# A nanobody against a Streptobacillus moniliformis helix-turn-helix protein

The nanobody covers a short stretch of helices and loops on its target, a helix-turn-helix domain protein from Streptobacillus moniliformis. This surface combines a positively charged arginine, exposed hydrophobic side chains and several uncharged polar groups. Every effect described here is judged from a predicted interface, so structures and outcomes alike are computed, not measured.

Target sequence: MKKSSNFKFRLKEALKIKNISQRMLALQTNLAPATIANYLNGRNSAKYENIEKISKVLNVDPQWLDGYDVPFSNLYANYSFTAEEKKYLDNWLNTNQLYFDSLNITSIDKENLKQAMIESFIRSLKNKDK

Starting nanobody: QVQLVESGGGLVQAGGSLRLSCAASGRTISDFLMGWFRQAPGKEREIVGAIDGDNGDTYYADSVRGRVTISRDYAQNTVYLQMNSLKPEDTAVYYCAALGENSEAGGLLPSAYDYWGQGTQVTVSS

Co-folded model of the target and the binder:
Amino acid sequence: MKKSSNFKFRLKEALKIKNISQRMLALQTNLAPATIANYLNGRNSAKYENIEKISKVLNVDPQWLDGYDVPFSNLYANYSFTAEEKKYLDNWLNTNQLYFDSLNITSIDKENLKQAMIESFIRSLKNKDK
Amino acid sequence: QVQLVESGGGLVQAGGSLRLSCAASGRTISDFLMGWFRQAPGKEREIVGAIDGDNGDTYYADSVRGRVTISRDYAQNTVYLQMNSLKPEDTAVYYCAALGENSEAGGLLPSAYDYWGQGTQVTVSS
């Protein structure tokens, strides 16, 4: 797996995307406020156990949170995709990667756009099953 | 140092609504994560919800989600707990608390909080 970022940067991104404060993250993970602050300042590295706790609260993939080049969205944990649905979603994201890369917007805005499109896709799937 | 005073408790019929207030003095509520807790007879004190005093983000325990709302008023330096669709199992003493700057935990448990109000009794009759 390629790693193009790190936990500090990804944690900052995830807090902005999910609109969750440091205090709410500390509350929901039951980690000390100072622990969260030290992760964001880069003073401490996080053990994998804490990366998992944080990823569950933020609903993101723990490997993405740790800086690896995997999908930001933790959709597989929260939604029951069939293998075919997952394959279709992954192929759609890959096919559109050049388009997302060509947008003159921030990396955070690109991730927000991808997340909104994935949520719309999931909503469309739920409606078809009815 | 902050002082917290709850008010608004009382007797209410099942299905009713009640709003509790937590007036803070000494420091602004924006400095704290503010928690609401309750303790029913024979039970341990448990979180009801919390609000980040700075940006207004809220958290609600699963047992009350959808029935309670936490809000704040900076001008009065006060946090509110609005409770709707009250049930007899909501009968408890309700406490307001503020999370200290040096807490070793995130605030789900009472032990993380340094500042507490006196509590206000809420009784929900059948």

Numbering runs sequentially along each chain rather than following an antibody scheme. At the start, the binder meets target R23 with the backbone of D31 and the side chain of L33 in CDR1, and with a salt bridge from D52 in CDR2. D52 also hydrogen bonds to target S21. Binder D57 and Y59 cover target M24, L27 and Q28, while G106 and L108 in CDR3 reach target L27, N30 and L31.

All swaps are in the binder. Each round is compared with the parent sequence, meaning the best design so far.

## CDR1 and CDR2 along the target helix

Round 1. Is D57->Y likely to be harmful to binding?

Result: Yes, likely harmful, and the parent sequence stays. Binder D57 in CDR2 rests against target M24. An aromatic ring can be a good partner for methionine, but the tyrosine variant has no reliable predicted pose. The site may lack room for the ring, or may favor a short acid.

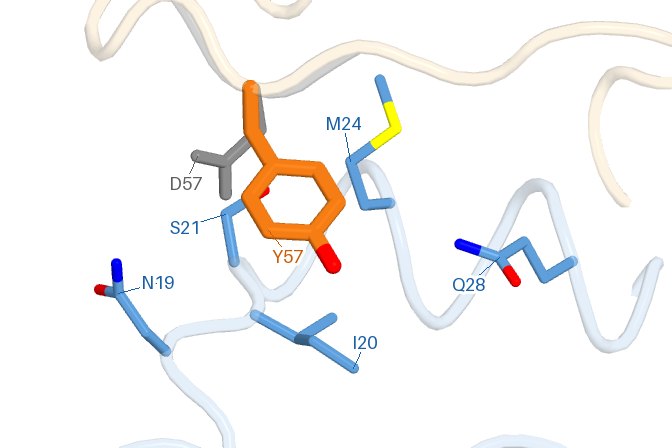
D57->Y, laid onto the earlier pose near target S21, M24 and Q28, with the old side chain gray, the new one orange and target residues blue. Dashes in these pictures mark polar contacts in a single prediction; the description keeps to bonds found in a majority of the models.

Round 2. Is predicted binding lower or higher after F32->K?

Result: Lower, so the swap is dropped. Binder F32 in CDR1 only grazes target R23, yet with lysine the model cannot place the binder with confidence. So faint a contact does not explain the loss. The ring may support the loop's shape, and a positive charge near arginine could add a further cost.

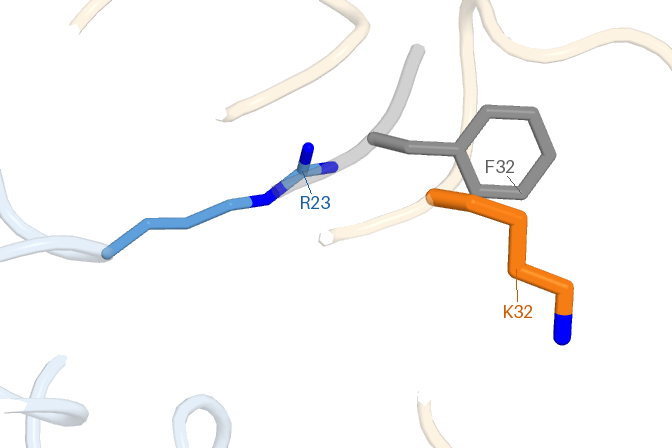
F32->K beside target R23.

## CDR3 at the target loop, and the neighboring CDR2 edge

Round 3. Y59->I + E104->K + G106->A + Y113->H: keep or toss, binding-wise?

Result: Toss; predicted binding worsens. In the parent sequence, binder Y59 lies against target L27 and Q28, and the backbone of G106 hydrogen bonds to target L27, N30 and L31. Binder E104 and Y113 just brush target A32 and L27, respectively. The variant's pose is uncertain, and with two rings replaced, a charge reversed and a methyl added, no single swap can be blamed.

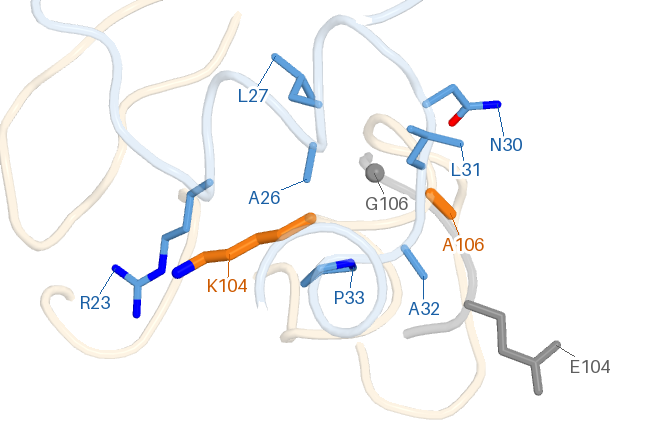
G106->A and E104->K, laid onto the earlier pose near target L27, N30, L31 and A32.

Round 4. Is the G106->H variant expected to keep, gain or lose binding?

Result: It is likely to lose binding and is set aside. Glycine lets the CDR3 backbone come close enough to hydrogen bond with target L27, N30 and L31. With histidine, no dependable pose emerges, perhaps because a ring is too bulky for such a close approach.

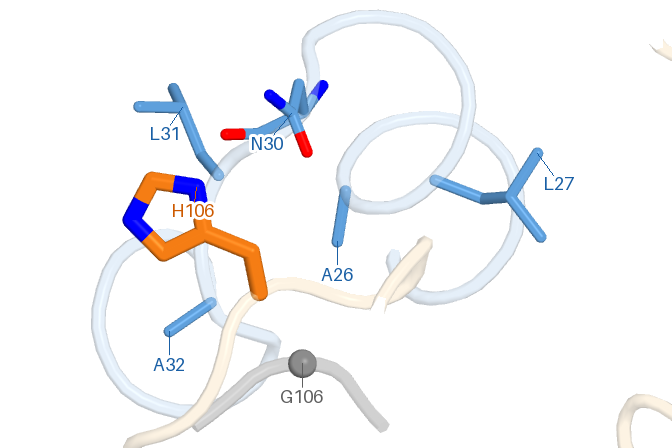
G106->H near target L27, N30 and L31.

Round 5. Does G106->S undermine what the parent sequence already does well?

Result: No, it is predicted to build on it, and this variant becomes the parent sequence. The glycine's backbone bonds give way to a serine that hydrogen bonds to target N30 and nestles against it. Elsewhere, binder L99 and S103 gain contact with target P33, and S103 forms a backbone-to-backbone hydrogen bond with target A34. Binder D52 loses its packing against target R23, and Y59 loses touch with target Q28. A small polar side chain seems to suit the asparagine while letting CDR3 settle over more of the target.

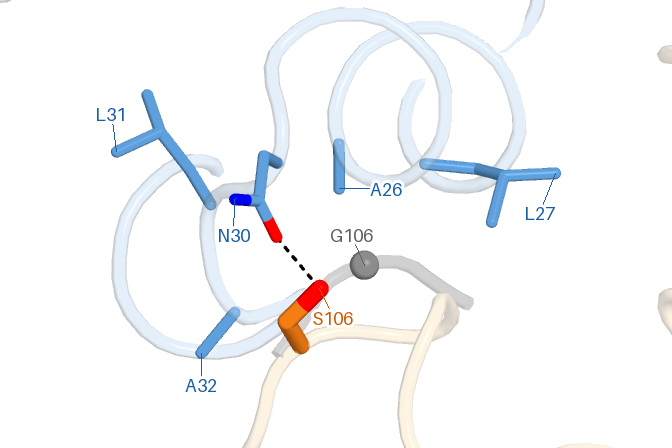
G106->S near target L27, N30 and L31.

Round 6. Is Y59->H likely to be harmful to binding?

Result: Yes, likely harmful, so tyrosine stays for this parent sequence. Both residues at this CDR2 position lean on target L27, and the contacts therefore do not explain the drop. The smaller, more polar ring may cover the leucine less well in this setting.

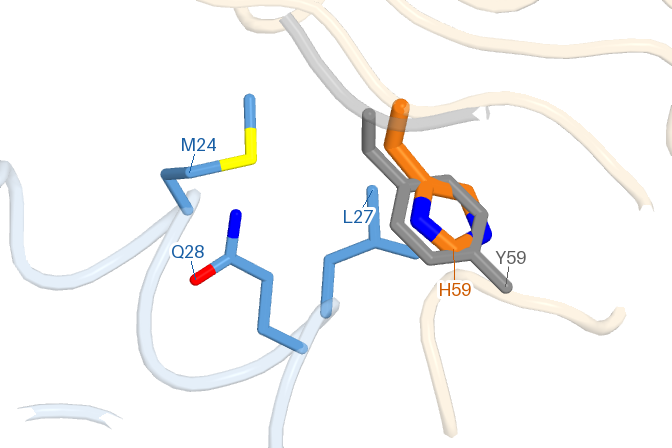
Y59->H near target M24, L27 and Q28.

Round 7. Is predicted binding lower or higher after E101->D?

Result: Higher, and the swap joins the parent sequence. Binder E101 in CDR3 has only a glancing contact with target P33, whereas D101 forms a salt bridge with target R23. Binder L33 loses a contact with target M24. The charge is unchanged, so the gain probably comes from geometry: the shorter acid presents its carboxylate where the arginine can meet it.

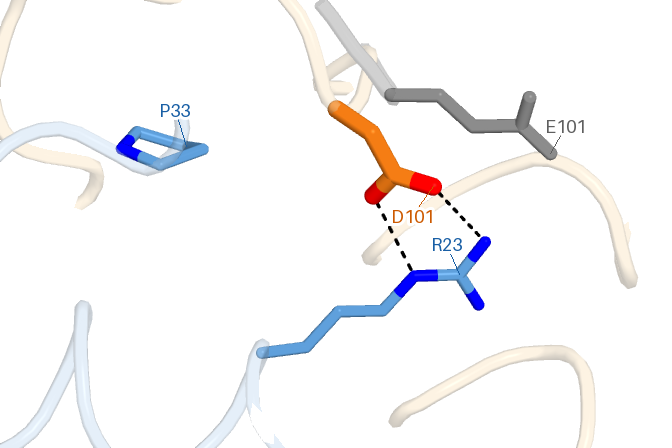
E101->D with target R23 and P33.

Round 8. T58->S: keep or toss, binding-wise?

Result: Either; predicted binding is about the same, and the parent sequence keeps threonine. Both side chains at this CDR2 position hardly reach target M24. The swap retains the hydroxyl and removes a methyl group that apparently adds little to the interface.

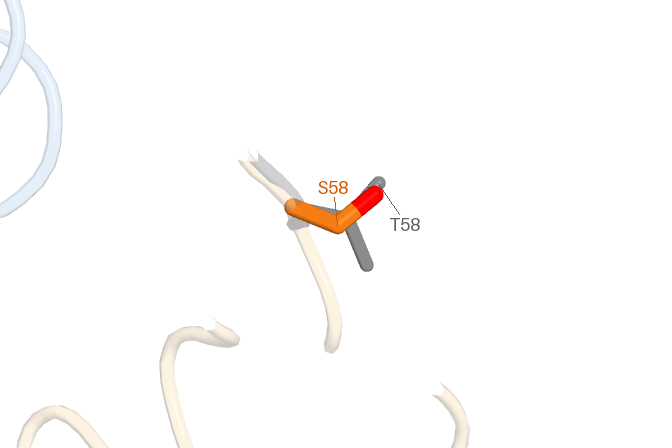
T58->S, with no target residue close enough to be drawn.

Round 9. Should the L99->F variant be expected to keep, gain or lose binding?

Result: It is likely to lose a great deal, and leucine stays. Binder L99 in CDR3 makes a hydrophobic contact with target P33. Aromatic rings often pair well with proline, but phenylalanine leaves the model without a trustworthy pose. The fit may depend on leucine's size and shape as well as its hydrophobicity.

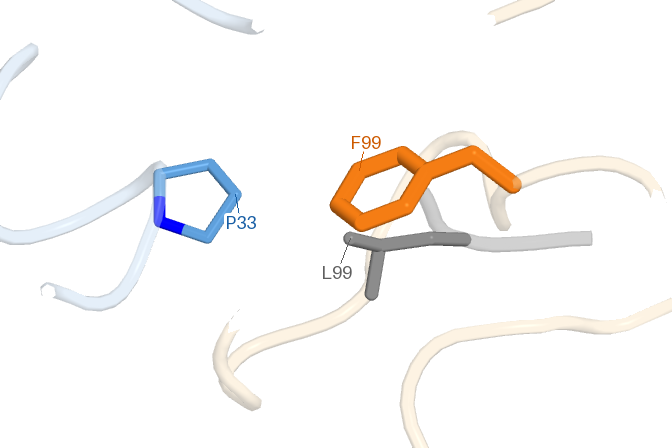
L99->F beside target P33.

## Around target S21, R23 and P33

Round 10. Does N55->E + T58->S + Y59->H + A105->I undermine what the parent sequence does well?

Result: No, it is predicted to build on it, and all four swaps are carried forward. Binder N55 only skims target S21, while E55 sits against it. Binder H59 touches both target L27 and Q28, where tyrosine touches only L27. Position 58 remains marginal to target M24, as does position 105 to target A32 and P33. The unchanged binder D57 gains hydrogen bonds to target S21, including its backbone.

Better polar pairing around that serine is a plausible explanation, but no swap can take the credit alone. Tried singly, T58->S is neutral and Y59->H unfavorable, so single swaps are an imperfect guide to a combination.

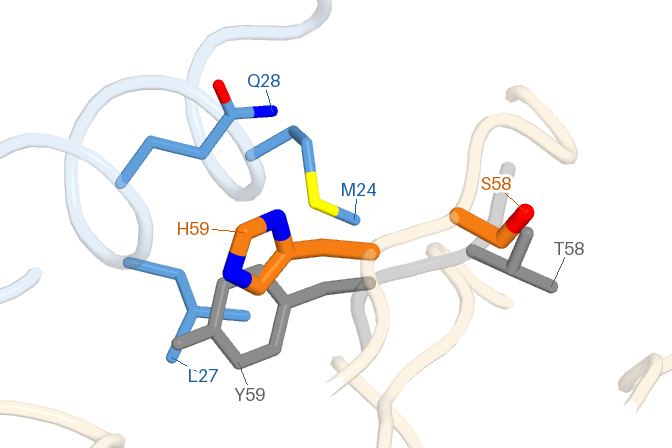
Y59->H and T58->S near target M24, L27 and Q28.

Round 11. Is F32->L likely to be harmful to binding?

Result: Yes, likely very harmful, and it is rejected. In this parent sequence, the backbone of binder F32 hydrogen bonds to target R23. Leucine has the same backbone and is also hydrophobic, yet its pose is unresolved. Taken with the lysine result, this suggests that the ring helps hold CDR1 in shape.

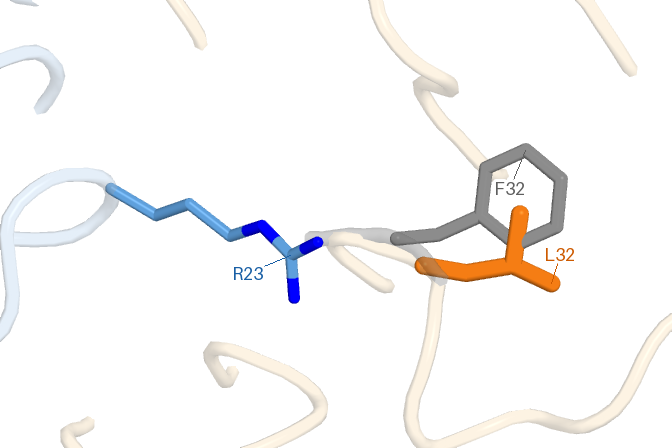
F32->L, laid onto the earlier pose beside target R23.

Round 12. Is predicted binding lower or higher after L99->I + G100->L + D101->G + S106->D?

Result: Much lower, and the parent sequence stands. These CDR3 swaps reshape the side chain against target P33, add bulk at a glycine that just brushes that proline, remove an acid paired with target R23, and put a charge on the partner of target N30. No convincing pose remains. Any of them could contribute, and this round cannot separate them.

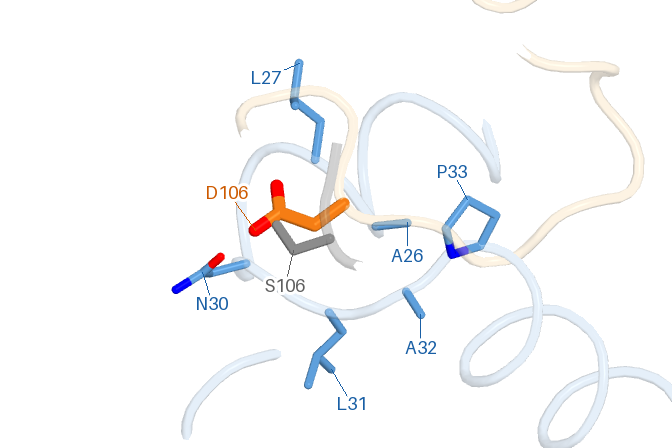
S106->D, laid onto the earlier pose near target N30, L31 and A32.

Round 13. F32->A + A50->F + D57->T + L99->F: keep or toss, binding-wise?

Result: Toss; predicted binding worsens sharply. In the parent sequence, binder F32 bonds through its backbone to target R23, A50 lies at the fringe of target M24 and L27, D57 engages target S21 and M24, and L99 meets target P33. The variant cannot be positioned reliably. L99->F is very unfavorable even alone, so little can be concluded about the other three.

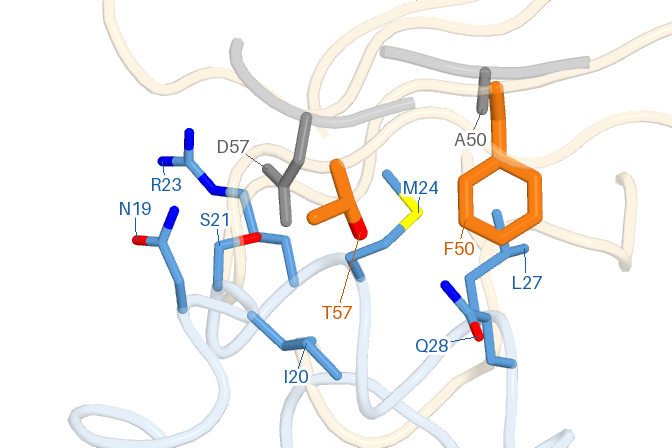
D57->T and A50->F, laid onto the earlier pose near target S21, R23, M24 and L27.

## Contacts with target N30, R23, P33 and L27

Round 14. Is the S106->R variant expected to keep, gain or lose binding?

Result: It is likely to lose heavily, so serine stays. Arginine lies against target N30 and L31 but lacks the serine's hydrogen bond to N30. Touching an extra residue does not appear to compensate. As with histidine, a large side chain seems ill suited to this part of CDR3.

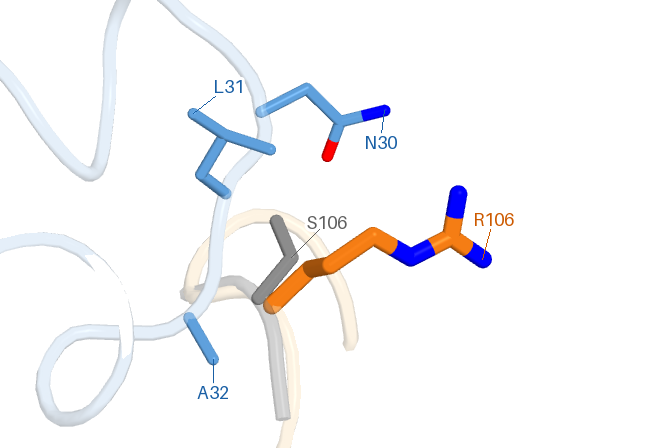
S106->R near target N30, L31 and A32.

Round 15. Does S30->N undermine what the parent sequence does well?

Result: No, it is predicted to keep pace, and the parent sequence is unchanged. Position 30 in the binder's CDR1 hydrogen bonds to target R23 through its backbone with either side chain. That probably explains why one small polar residue can stand in for another.

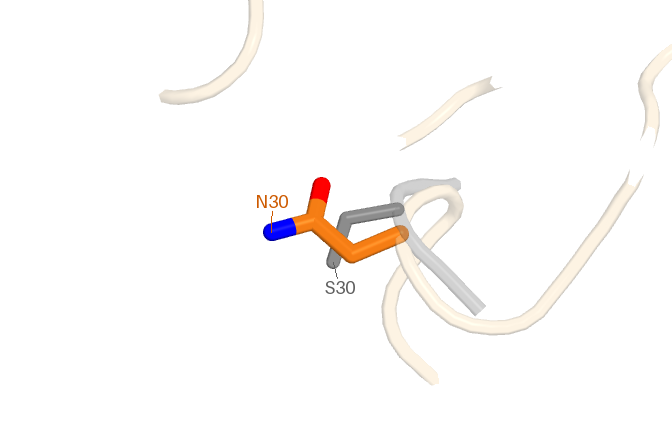
S30->N in the binder, with no target residue close enough to be drawn.

Round 16. Is L99->D likely to be harmful to binding?

Result: Yes, likely severely harmful, and it is discarded. Leucine's contact with target P33 gives way to a pose the model cannot settle. A proline ring offers a carboxylate no charged partner or hydrogen bond donor. Together with the phenylalanine result, this points to a need for a medium-sized nonpolar side chain.

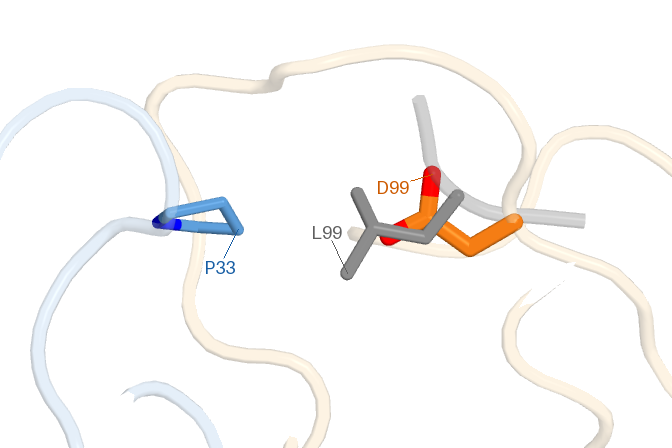
L99->D beside target P33.

Round 17. Is predicted binding lower or higher after H59->Y?

Result: Neither; it is essentially the same, and histidine stays. Binder H59 touches target L27 and Q28, while tyrosine touches target M24 and L27. Either ring serves in this setting, which suggests that histidine is not the source of the gain in round 10, and that the preference seen in round 6 depends on the surrounding sequence.

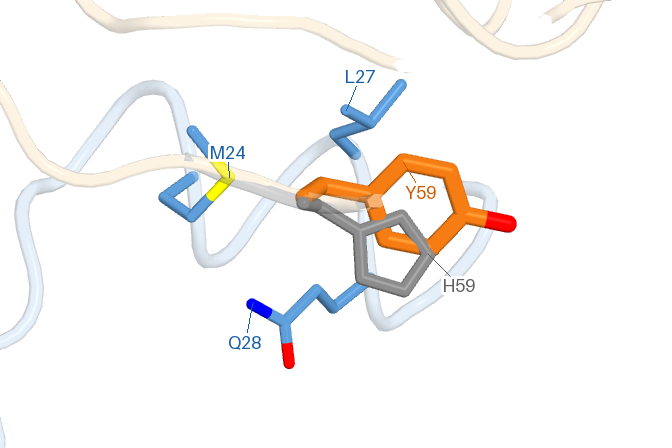
H59->Y near target M24, L27 and Q28.

Round 18. F32->D + S58->V + S106->V + G107->F: keep or toss, binding-wise?

Result: Toss; predicted binding falls steeply. The binder loses the CDR1 ring whose backbone bonds to target R23, and the CDR3 hydroxyl beside target N30. Position 58 and G107, which only graze target M24 and L27 respectively, both become bulkier. The pose is too uncertain to show new contacts, and the loss cannot be assigned to one swap.

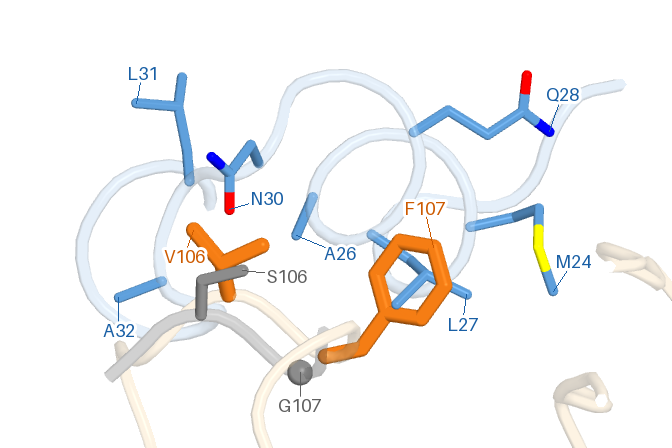
S106->V and G107->F, laid onto the earlier pose near target L27, N30 and L31.

## What this target wants from a binder

The best design overall comes from round 10 and carries N55->E + T58->S + Y59->H + E101->D + A105->I + G106->S. Its interface is modelled with confidence, and its predicted binding is far better than that of the starting nanobody.

Final sequence: QVQLVESGGGLVQAGGSLRLSCAASGRTISDFLMGWFRQAPGKEREIVGAIDGDEGDSHYADSVRGRVTISRDYAQNTVYLQMNSLKPEDTAVYYCAALGDNSEISGLLPSAYDYWGQGTQVTVSS

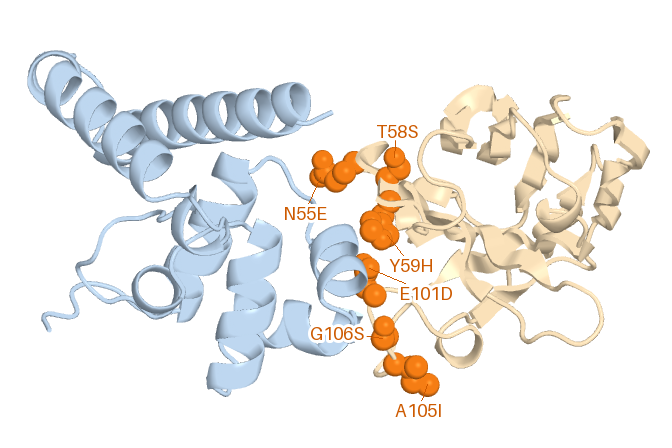
The whole final complex, with the target pale blue, the binder pale orange and side chains that differ from the start shown as orange spheres.

The predictions favor surrounding target R23 with short acids at binder positions 52 and 101 and with backbone hydrogen bonds from binder residues 30 to 32. Phenylalanine is preferred at binder position 32, probably to support that backbone. Target S21 is met by the binder's acidic D52, E55 and D57.

For the hydrophobic surface, they favor binder L99 against target P33, with binder L33 and L108 and a histidine or tyrosine at position 59 around target L27. Target N30 prefers a small polar partner, serine at binder position 106, while binder S103 adds a backbone bond to target A34. Binder positions 30 and 58 tolerate the conservative swaps tried.

The predictions argue against histidine or arginine at binder position 106, phenylalanine or aspartate at 99, lysine or leucine at 32, and tyrosine at 57.